Client: What surface does this 64-residue minibinder cover on its target, a DUF4865 family protein from Actinomycetes?

Target: MSLHYEVVFTCFLREDTPAPVLGALRWHLGLTEEPPRGYGEEEHAYPLLSPDPHSRLPGGDFASLRLQDEGWGLYSRTYWLDDDMGELVTLLDLLAPHIARPGPGGFFREEDETRPTVFTFRDGAYEALKP

Starting binder: MDKSLREELDEILENLESYPDFLAILKAVYGVVKYFKKNGLYTEEDKEYFKEVRKKVREFMRSR

The predicted pose of the binder on its target:
């Protein structure tokens, strides 16, 4: 049986985040049907944050991106196969340079695990810790 | 390139304690697999071995 993860992003991007980055993010969230030109041309590329209608997470998956006073509010929850966990780095590399405020920005948790691994952002970089 | 996917992943597993965090381990392990997939070198045997590697990484992380 394939192992799954809950992957959550909850963070703000700076309001001045470049349009190509926001476009890539909107595509990952399933809010647009096509990626920005040049993005997603890599082999096996597909939207990583699009809600899975077959998600087994309580309450299901969701994806949202809204411009707020604090910046672009990203709030998403996705049900990932462990095969896809390497793509977490793809998303973190996309987002980290544009994070509005340092601190926690989400987590991932193995389906049967109670303790999440939190990812945090600082100075254009990211790191993980298990509380 | 002379090393197999198994040999590359075994080197990572032998040095897990040298990585600063779980994301660094993920980057290393999935980078190897992505390379082999992209170059058409990823077999069904490799897929099964990769499952065992993921299990070992998870066990290592749980022990920390």
């Amino acid at each position: 049986m394939s192992l799954h993860y809950e992957v959550v992003f909850t963070c703000f991007l700076r309001e001045d985040t470049p349009a190509p980055v926001l476009g890539a993010l909107r595509w990952h969230l399933g809010l647009t049907e096509e990626p920005p030109r040049g993005y997603g041309e890599e082999e096996h590329a597909y939207p990583l944050l699009s809600p899975d209608p077959h998600s087994r997470l309580p309450g299901g998956d969701f994806a949202s991106l809204r411009l707020q006073d604090e910046g672009w509010g990203l709030y998403s929850r996705t049900y990932w196969l462990d095969d896809d966990m390497g793509e977490l780095v793809t998303l973190l590399d996309l987002l980290a340079p544009h994070i509005a405020r340092p601190g926690p920005g989400g987590f991932f948790r193995e389906e049967d695990e109670t303790r999440p691994t939190v990812f945090t952002f600082r100075d254009g970089a990211y790191e993980a810790l298990k509380p | 390139m002379d090393k197999s996917l198994r040999e590359e992943l075994d080197e990572i597993l032998e040095n897990l304690e040298s990585y600063p965090d779980f994301l660094a381990i993920l980057k290393a392990v999935y980078g190897v697999v992505k390379y082999f997939k992209k170059n058409g070198l990823y077999t069904e045997e490799d897929k099964e071995y990769f499952k065992e590697v993921r299990k070992k990484v998870r066990e290592f992380m749980r022990s920390r």

Consultant: Its second helix covers a hydrophobic patch formed by target Gly86, Leu88, Val89, Leu92, Phe108 and Ala128. Its third helix reaches an acidic rim, pairing arginines with target Asp82 and Glu110. All structures and outcomes here are computed, not measured, and real binding may differ.

Client: Do proline in place of binder Asp21, asparagine in place of Tyr30 and phenylalanine in place of Arg62 weaken or strengthen binding?

Consultant: Asp21 grazes target Glu127 and Ala128, Tyr30 rests on target Gly86, and Arg62 pairs with target Glu110. Together they weaken predicted binding. The variant has no reliable placement, and no single substitution can be blamed.

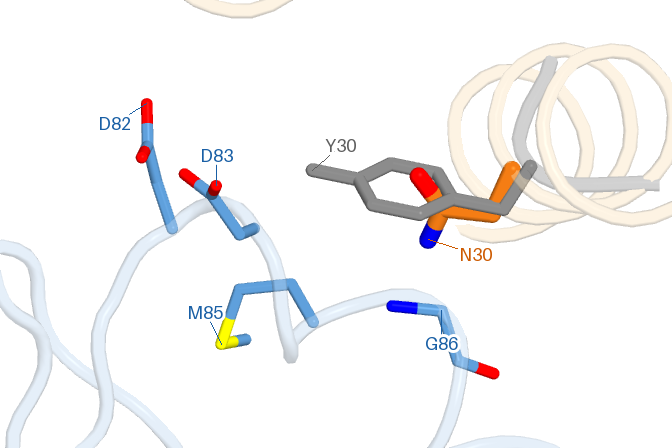
Asparagine (orange) in place of Tyr30 (gray), overlaid on the earlier pose, with target Asp82, Met85 and Gly86 (blue). Throughout, dashed lines are the polar contacts of just the one model drawn; only those that persist from model to model count as bonds in the text.

Client: Glutamate in place of Asp21, alanine in place of Arg54, methionine in place of Arg62: good idea or bad?

Consultant: Arg54, the new position here, lightly touches target Asp83. Bad idea; predicted binding drops. The docking is uncertain, with the removal of Arg62's charge one possible cause.

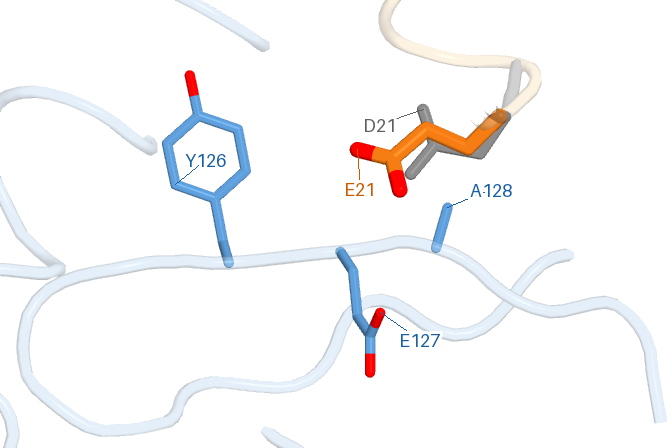
Glutamate in place of Asp21, overlaid on the earlier pose, with target Tyr126, Glu127 and Ala128.

Client: How does arginine in place of Tyr30 affect the favourability of binding?

Consultant: The tyrosine lies against target Gly86. Computed favourability goes down, and no clear pose emerges. Glycine leaves a flat spot on a helix, which probably suits a ring better than a flexible, charged chain.

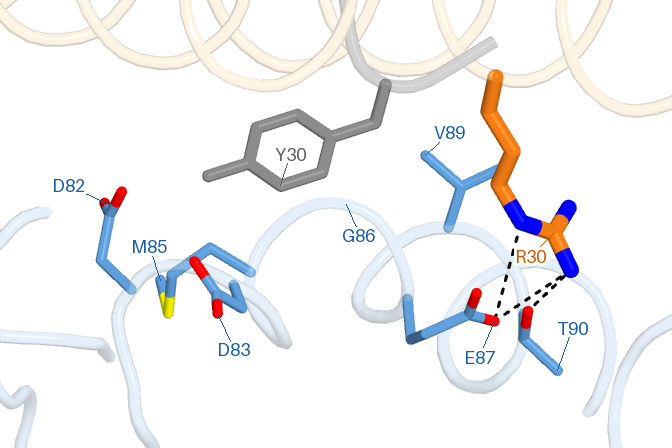
Arginine in place of Tyr30, with target Asp83, Met85 and Gly86.

Client: Is binding gained or reduced with asparagine in place of Phe22 and methionine in place of Arg54?

Consultant: Phe22 leans on target Phe108, and Arg54 skims target Asp83. Predicted binding is reduced. Without a trustworthy pose, the contacts cannot say which substitution matters.

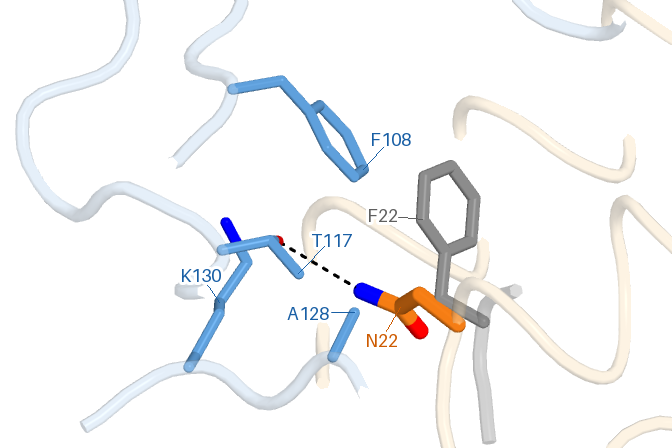
Asparagine in place of Phe22, with target Phe108, Thr117 and Ala128.

Client: Would histidine in place of Leu23 and lysine in place of Arg62 hurt the binder's grip?

Consultant: Leu23 nestles among target Leu88, Leu92, Glu127 and Ala128, while Arg62 bridges to target Glu110. Yes, binding is expected to weaken. The placement is unresolved; a polar ring may sit poorly among leucines, or lysine may not match arginine's reach.

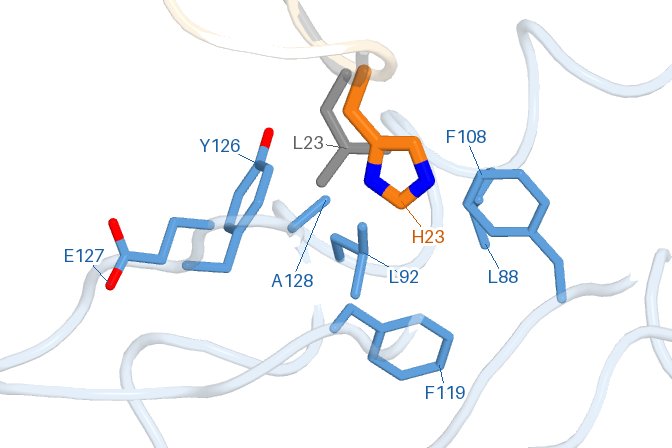
Histidine in place of Leu23, overlaid on the earlier pose, with target Leu88, Leu92 and Tyr126.

Client: Do asparagine in place of Asp21, tryptophan in place of Leu23 and leucine in place of Tyr30 sacrifice strength?

Consultant: The originals span the patch from target Ala128 to Gly86. Yes, modelled strength is sacrificed. No dependable pose results. Tryptophan may be too bulky for its niche, though the effects cannot be separated.

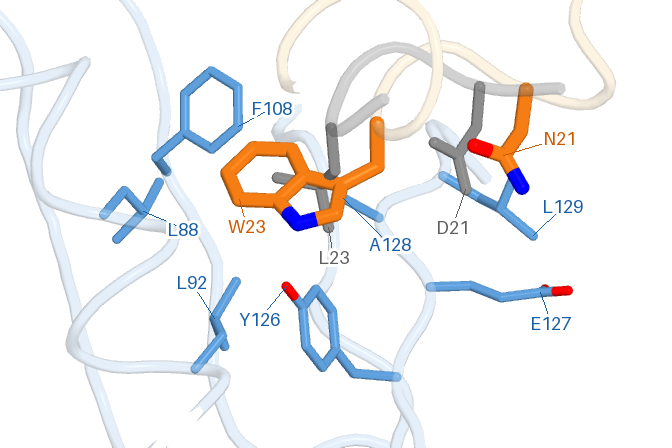
Tryptophan in place of Leu23 and asparagine in place of Asp21, with target Leu88, Leu92 and Glu127.

Client: Does arginine in place of Lys38 weaken or strengthen binding?

Consultant: Lys38 has no lasting contact with the target. Neither; predicted binding is about steady. Arginine finds no regular partner either, so the starting design remains our reference, the best so far.

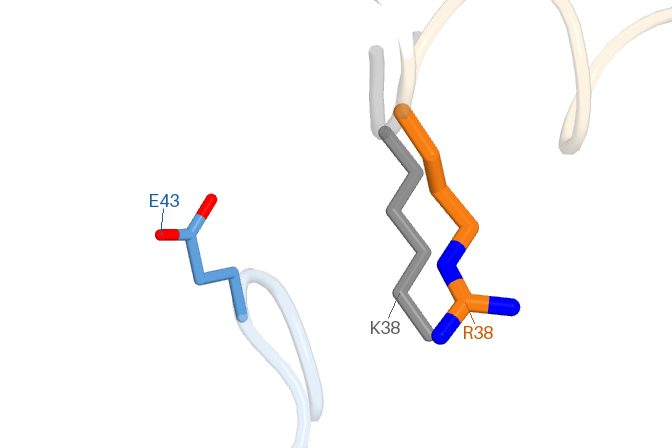
Arginine in place of Lys38, with target Glu43.

Client: Threonine in place of Phe22: good idea or bad?

Consultant: That ring sits against target Phe108. Good idea; predicted affinity rises, and this becomes the reference. Threonine only brushes target Phe108, Thr117 and Ala128, while binder Asp21 settles against target Glu127 despite their like charges. The contacts don't readily explain the gain, though removing the phenyl ring may let this end sit closer.

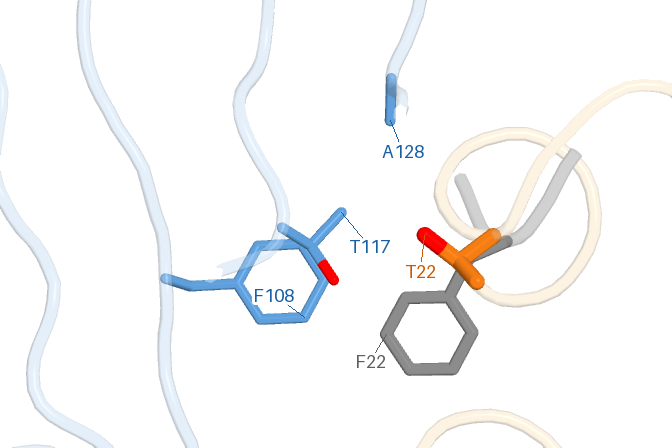
Threonine in place of Phe22, with target Phe108, Thr117 and Ala128.

Client: How is favourability affected by threonine in place of Leu23 and phenylalanine in place of Tyr30?

Consultant: Leu23 now touches target Leu88, Leu92 and Tyr126 through Ala128. Tyr30 covers target Met85 and Gly86 and hydrogen-bonds to the backbone of target Asp82. Computed favourability goes up, and both substitutions carry forward.

Thr23 meets target Tyr126, and Phe30 covers target Asp83, Met85 and Gly86. Binder Thr22 gains packing against target Phe108 and a backbone-to-backbone hydrogen bond with target Ala128. Binder Asp21 reaches target Leu129 and escapes the close like charge, although Arg54 loses a salt bridge to target Asp83. Perhaps the smaller residue at 23 lets the backbones meet, but neither substitution can be credited alone.

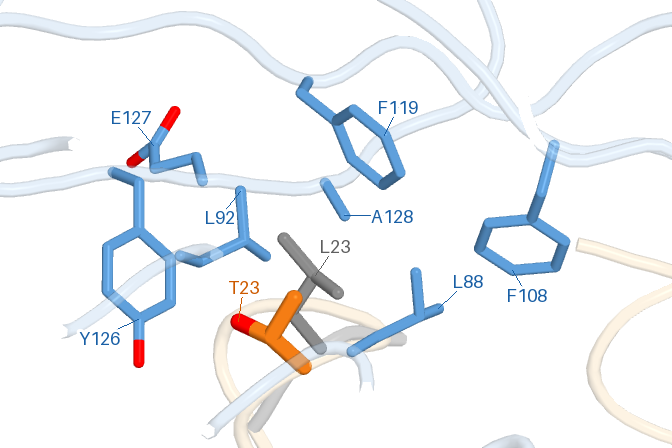
Threonine in place of Leu23, with target Leu88, Leu92, Tyr126 and Ala128.

Client: Is binding gained or reduced with arginine in place of Lys34, isoleucine in place of Lys55 and valine in place of Arg58?

Consultant: Lys34 grazes target Glu42 and Glu43, Lys55 has no regular partner, and Arg58 lies on target Leu3 and Tyr5 while pairing with target Asp82. Predicted binding is greatly reduced, with no credible docking. Valine's lack of reach and charge is a plausible contributor.

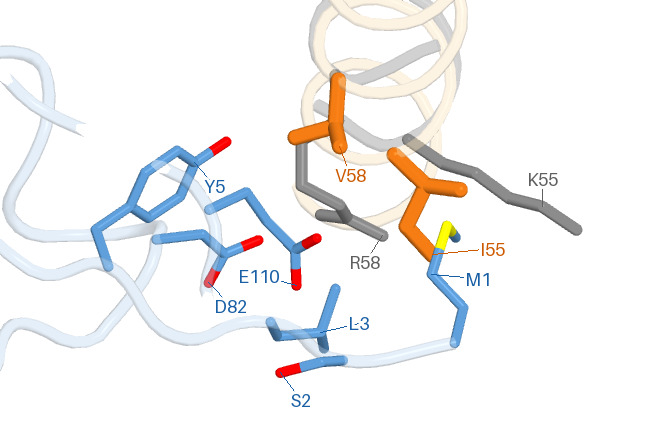
Valine in place of Arg58 and isoleucine in place of Lys55, with target Leu3, Tyr5 and Asp82.

Client: Would tyrosine in place of Arg62 hurt the grip?

Consultant: Arg62 lies along target Glu110 and Glu113, forming a salt bridge with the former. Yes, the modelled grip weakens sharply, and the pose becomes uncertain. As a lone substitution, it suggests this acidic spot needs arginine's charge and shape.

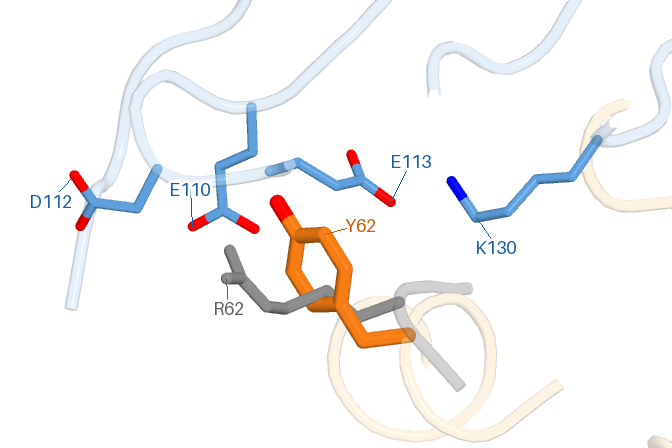
Tyrosine in place of Arg62, overlaid on the earlier pose, with target Glu110, Asp112 and Glu113.

Client: Do threonine in place of Ser4, phenylalanine in place of Tyr19 and lysine in place of Arg54 sacrifice strength?

Consultant: Only Arg54 has steady contacts, touching target Asp82 and Asp83 and bridging to Asp82. No, predicted strength improves, and all three enter the reference. Lys54 bridges to both aspartates, while the other two still lack regular partners. Binder Thr23, Leu26 and Arg58 gain contacts with target Leu92, Met85 and Glu110 respectively. Arg58 leaves target Tyr5 and Asp82, and Thr22 loses its packing against target Ala128. The double salt bridge may explain the gain, but it isn't isolated.

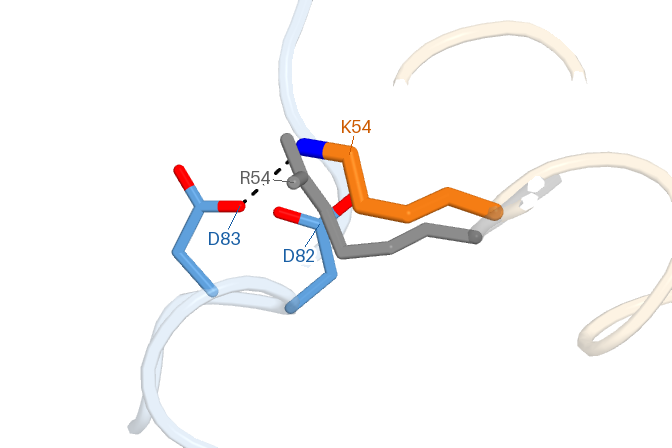
Lysine in place of Arg54, with target Asp82 and Asp83.

Client: Do serine in place of Asp21 and lysine in place of Arg62 weaken or strengthen binding?

Consultant: Asp21 lines target Glu127 through Leu129, hydrogen-bonding to the Ala128 backbone. Arg62 bridges to target Glu110 and Asp112. Predicted binding weakens greatly, leaving no reliable pose. Serine may be too short, or lysine may miss interactions that arginine's broad tip allows.

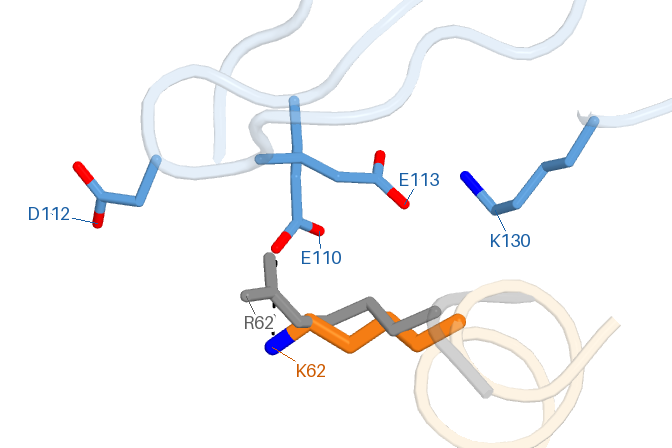
Lysine in place of Arg62, with target Glu110, Asp112 and Glu113.

Client: Leucine in place of Lys34: good idea or bad?

Consultant: In this reference, Lys34 forms a salt bridge with target Glu87. Bad idea; computed binding drops steeply. The docking is unclear, but leucine cannot pair with an acid, so positive charge probably matters here.

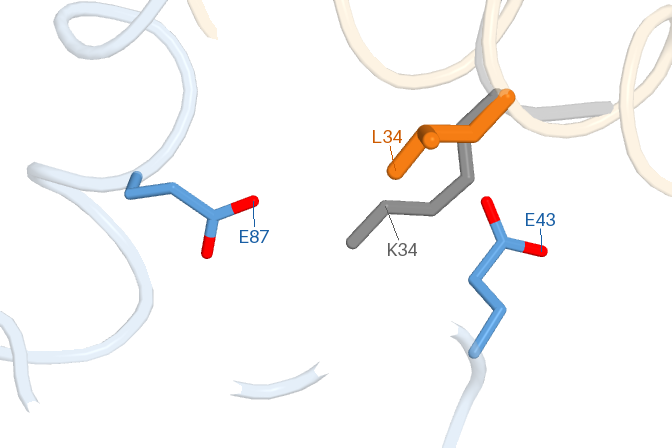
Leucine in place of Lys34, overlaid on the earlier pose, with target Glu43 and Glu87.

Client: How does histidine in place of Thr22 affect favourability?

Consultant: Thr22 touches target Phe108 and shares a backbone hydrogen bond with target Ala128. Predicted favourability goes up, making this the reference. Histidine keeps that bond, adds one to target Thr117 and rests against target Thr117 and Lys130. Binder Leu26 now reaches target Phe108, and Thr23 reaches target Leu88. A polar ring seems to combine packing and hydrogen bonding especially well here.

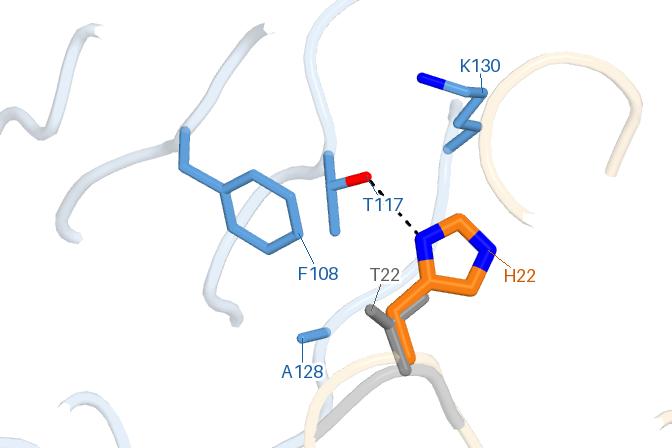
Histidine in place of Thr22, with target Thr117, Ala128 and Lys130.

Client: Is binding gained or reduced with proline in place of Leu26?

Consultant: Leu26 sits against target Met85 and Phe108. Modelled binding is heavily reduced, with no settled pose. Proline probably both distorts the helix and removes hydrophobic contact.

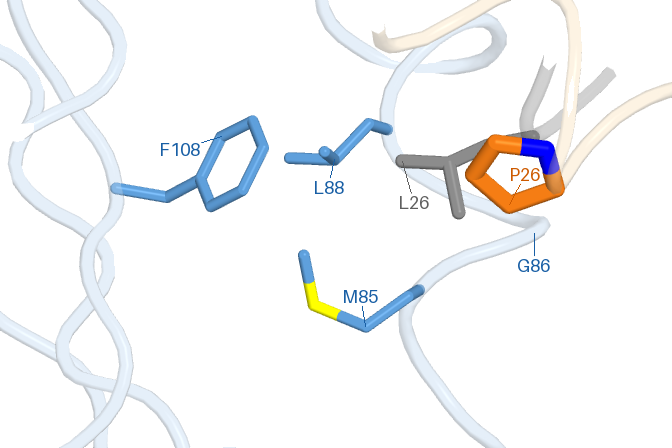
Proline in place of Leu26, with target Met85, Leu88 and Phe108.

Client: Would lysine in place of Thr23 and histidine in place of Phe30 hurt the grip?

Consultant: Thr23 fits against target Leu88, Leu92 and Ala128, and Phe30 covers target Asp83, Met85 and Gly86. Yes, much weaker binding is expected. The placement is doubtful. Burying a charge among leucines could be costly, as could a more polar ring at 30.

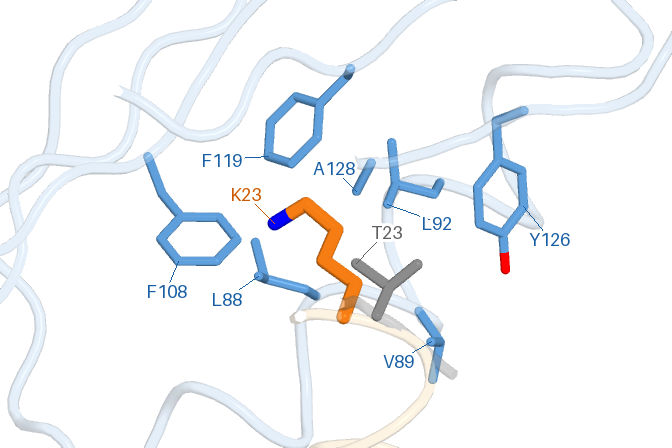
Lysine in place of Thr23, overlaid on the earlier pose, with target Leu88, Leu92 and Ala128.

Client: Do lysine in place of Arg58, asparagine in place of Ser63 and methionine in place of Arg64 sacrifice strength?

Consultant: Arg58 touches target Leu3 and pairs with target Glu110. Ser63 and Arg64 skim target Arg115, and Arg64 also target Lys130. No, predicted strength is roughly preserved, and the reference stays. Lys58 pairs with target Asp82 and hydrogen-bonds to the backbone of target Ser2, while the other two contribute little contact. Binder Thr23 loses target Leu88 and Leu92, so gains and losses may cancel.

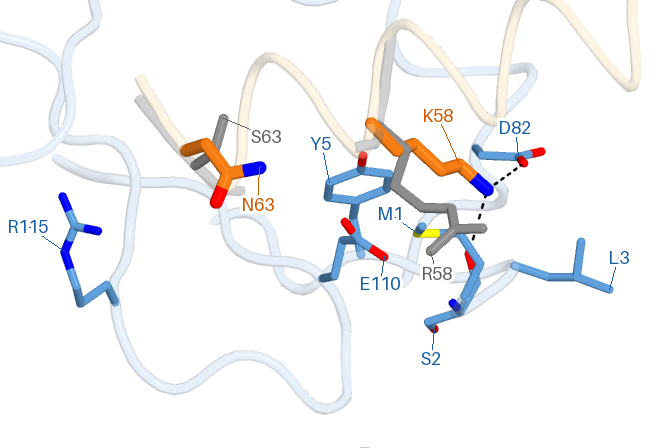
Lysine in place of Arg58 and asparagine in place of Ser63, with target Ser2, Asp82, Glu110 and Arg115.

Client: Which design comes out best?

Consultant: The one carrying Thr4, Phe19, His22, Thr23, Phe30 and Lys54. It is predicted to bind far better than the start, with a confidently modelled interface.

Its sequence: MDKTLREELDEILENLESFPDHTAILKAVFGVVKYFKKNGLYTEEDKEYFKEVKKKVREFMRSR

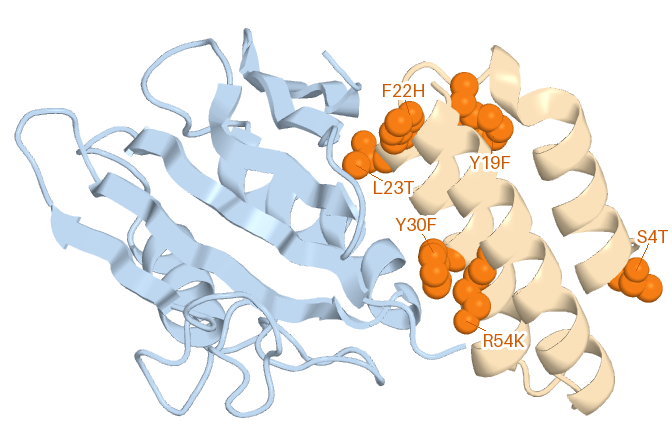
The whole final complex, with the target pale blue, the binder pale orange and side chains that differ from the start as orange spheres.

Client: What does this target want from a binder?

Consultant: On the hydrophobic patch, the predictions favor a compact, uncharged residue at binder position 23, leucine at 26 against target Met85 and Phe108, and a phenyl ring at 30 over target Gly86. Beside it, they favor binder Asp21 and His22, both hydrogen-bonded to the backbone of target Ala128, with the histidine also reaching target Thr117.

Around the acidic rim, they favor positive binder residues: Lys34 near target Glu42 or Glu87, Lys54 by target Asp82 and Asp83, arginine or lysine at 58, and arginine at 62 for target Glu110. They argue against removing the charge at 34 or 62, putting proline at 26 or arginine at 30, and placing bulky or charged groups at 23. The preferences at 21, 23, 54 and 58 are less certain, because those positions change only alongside others.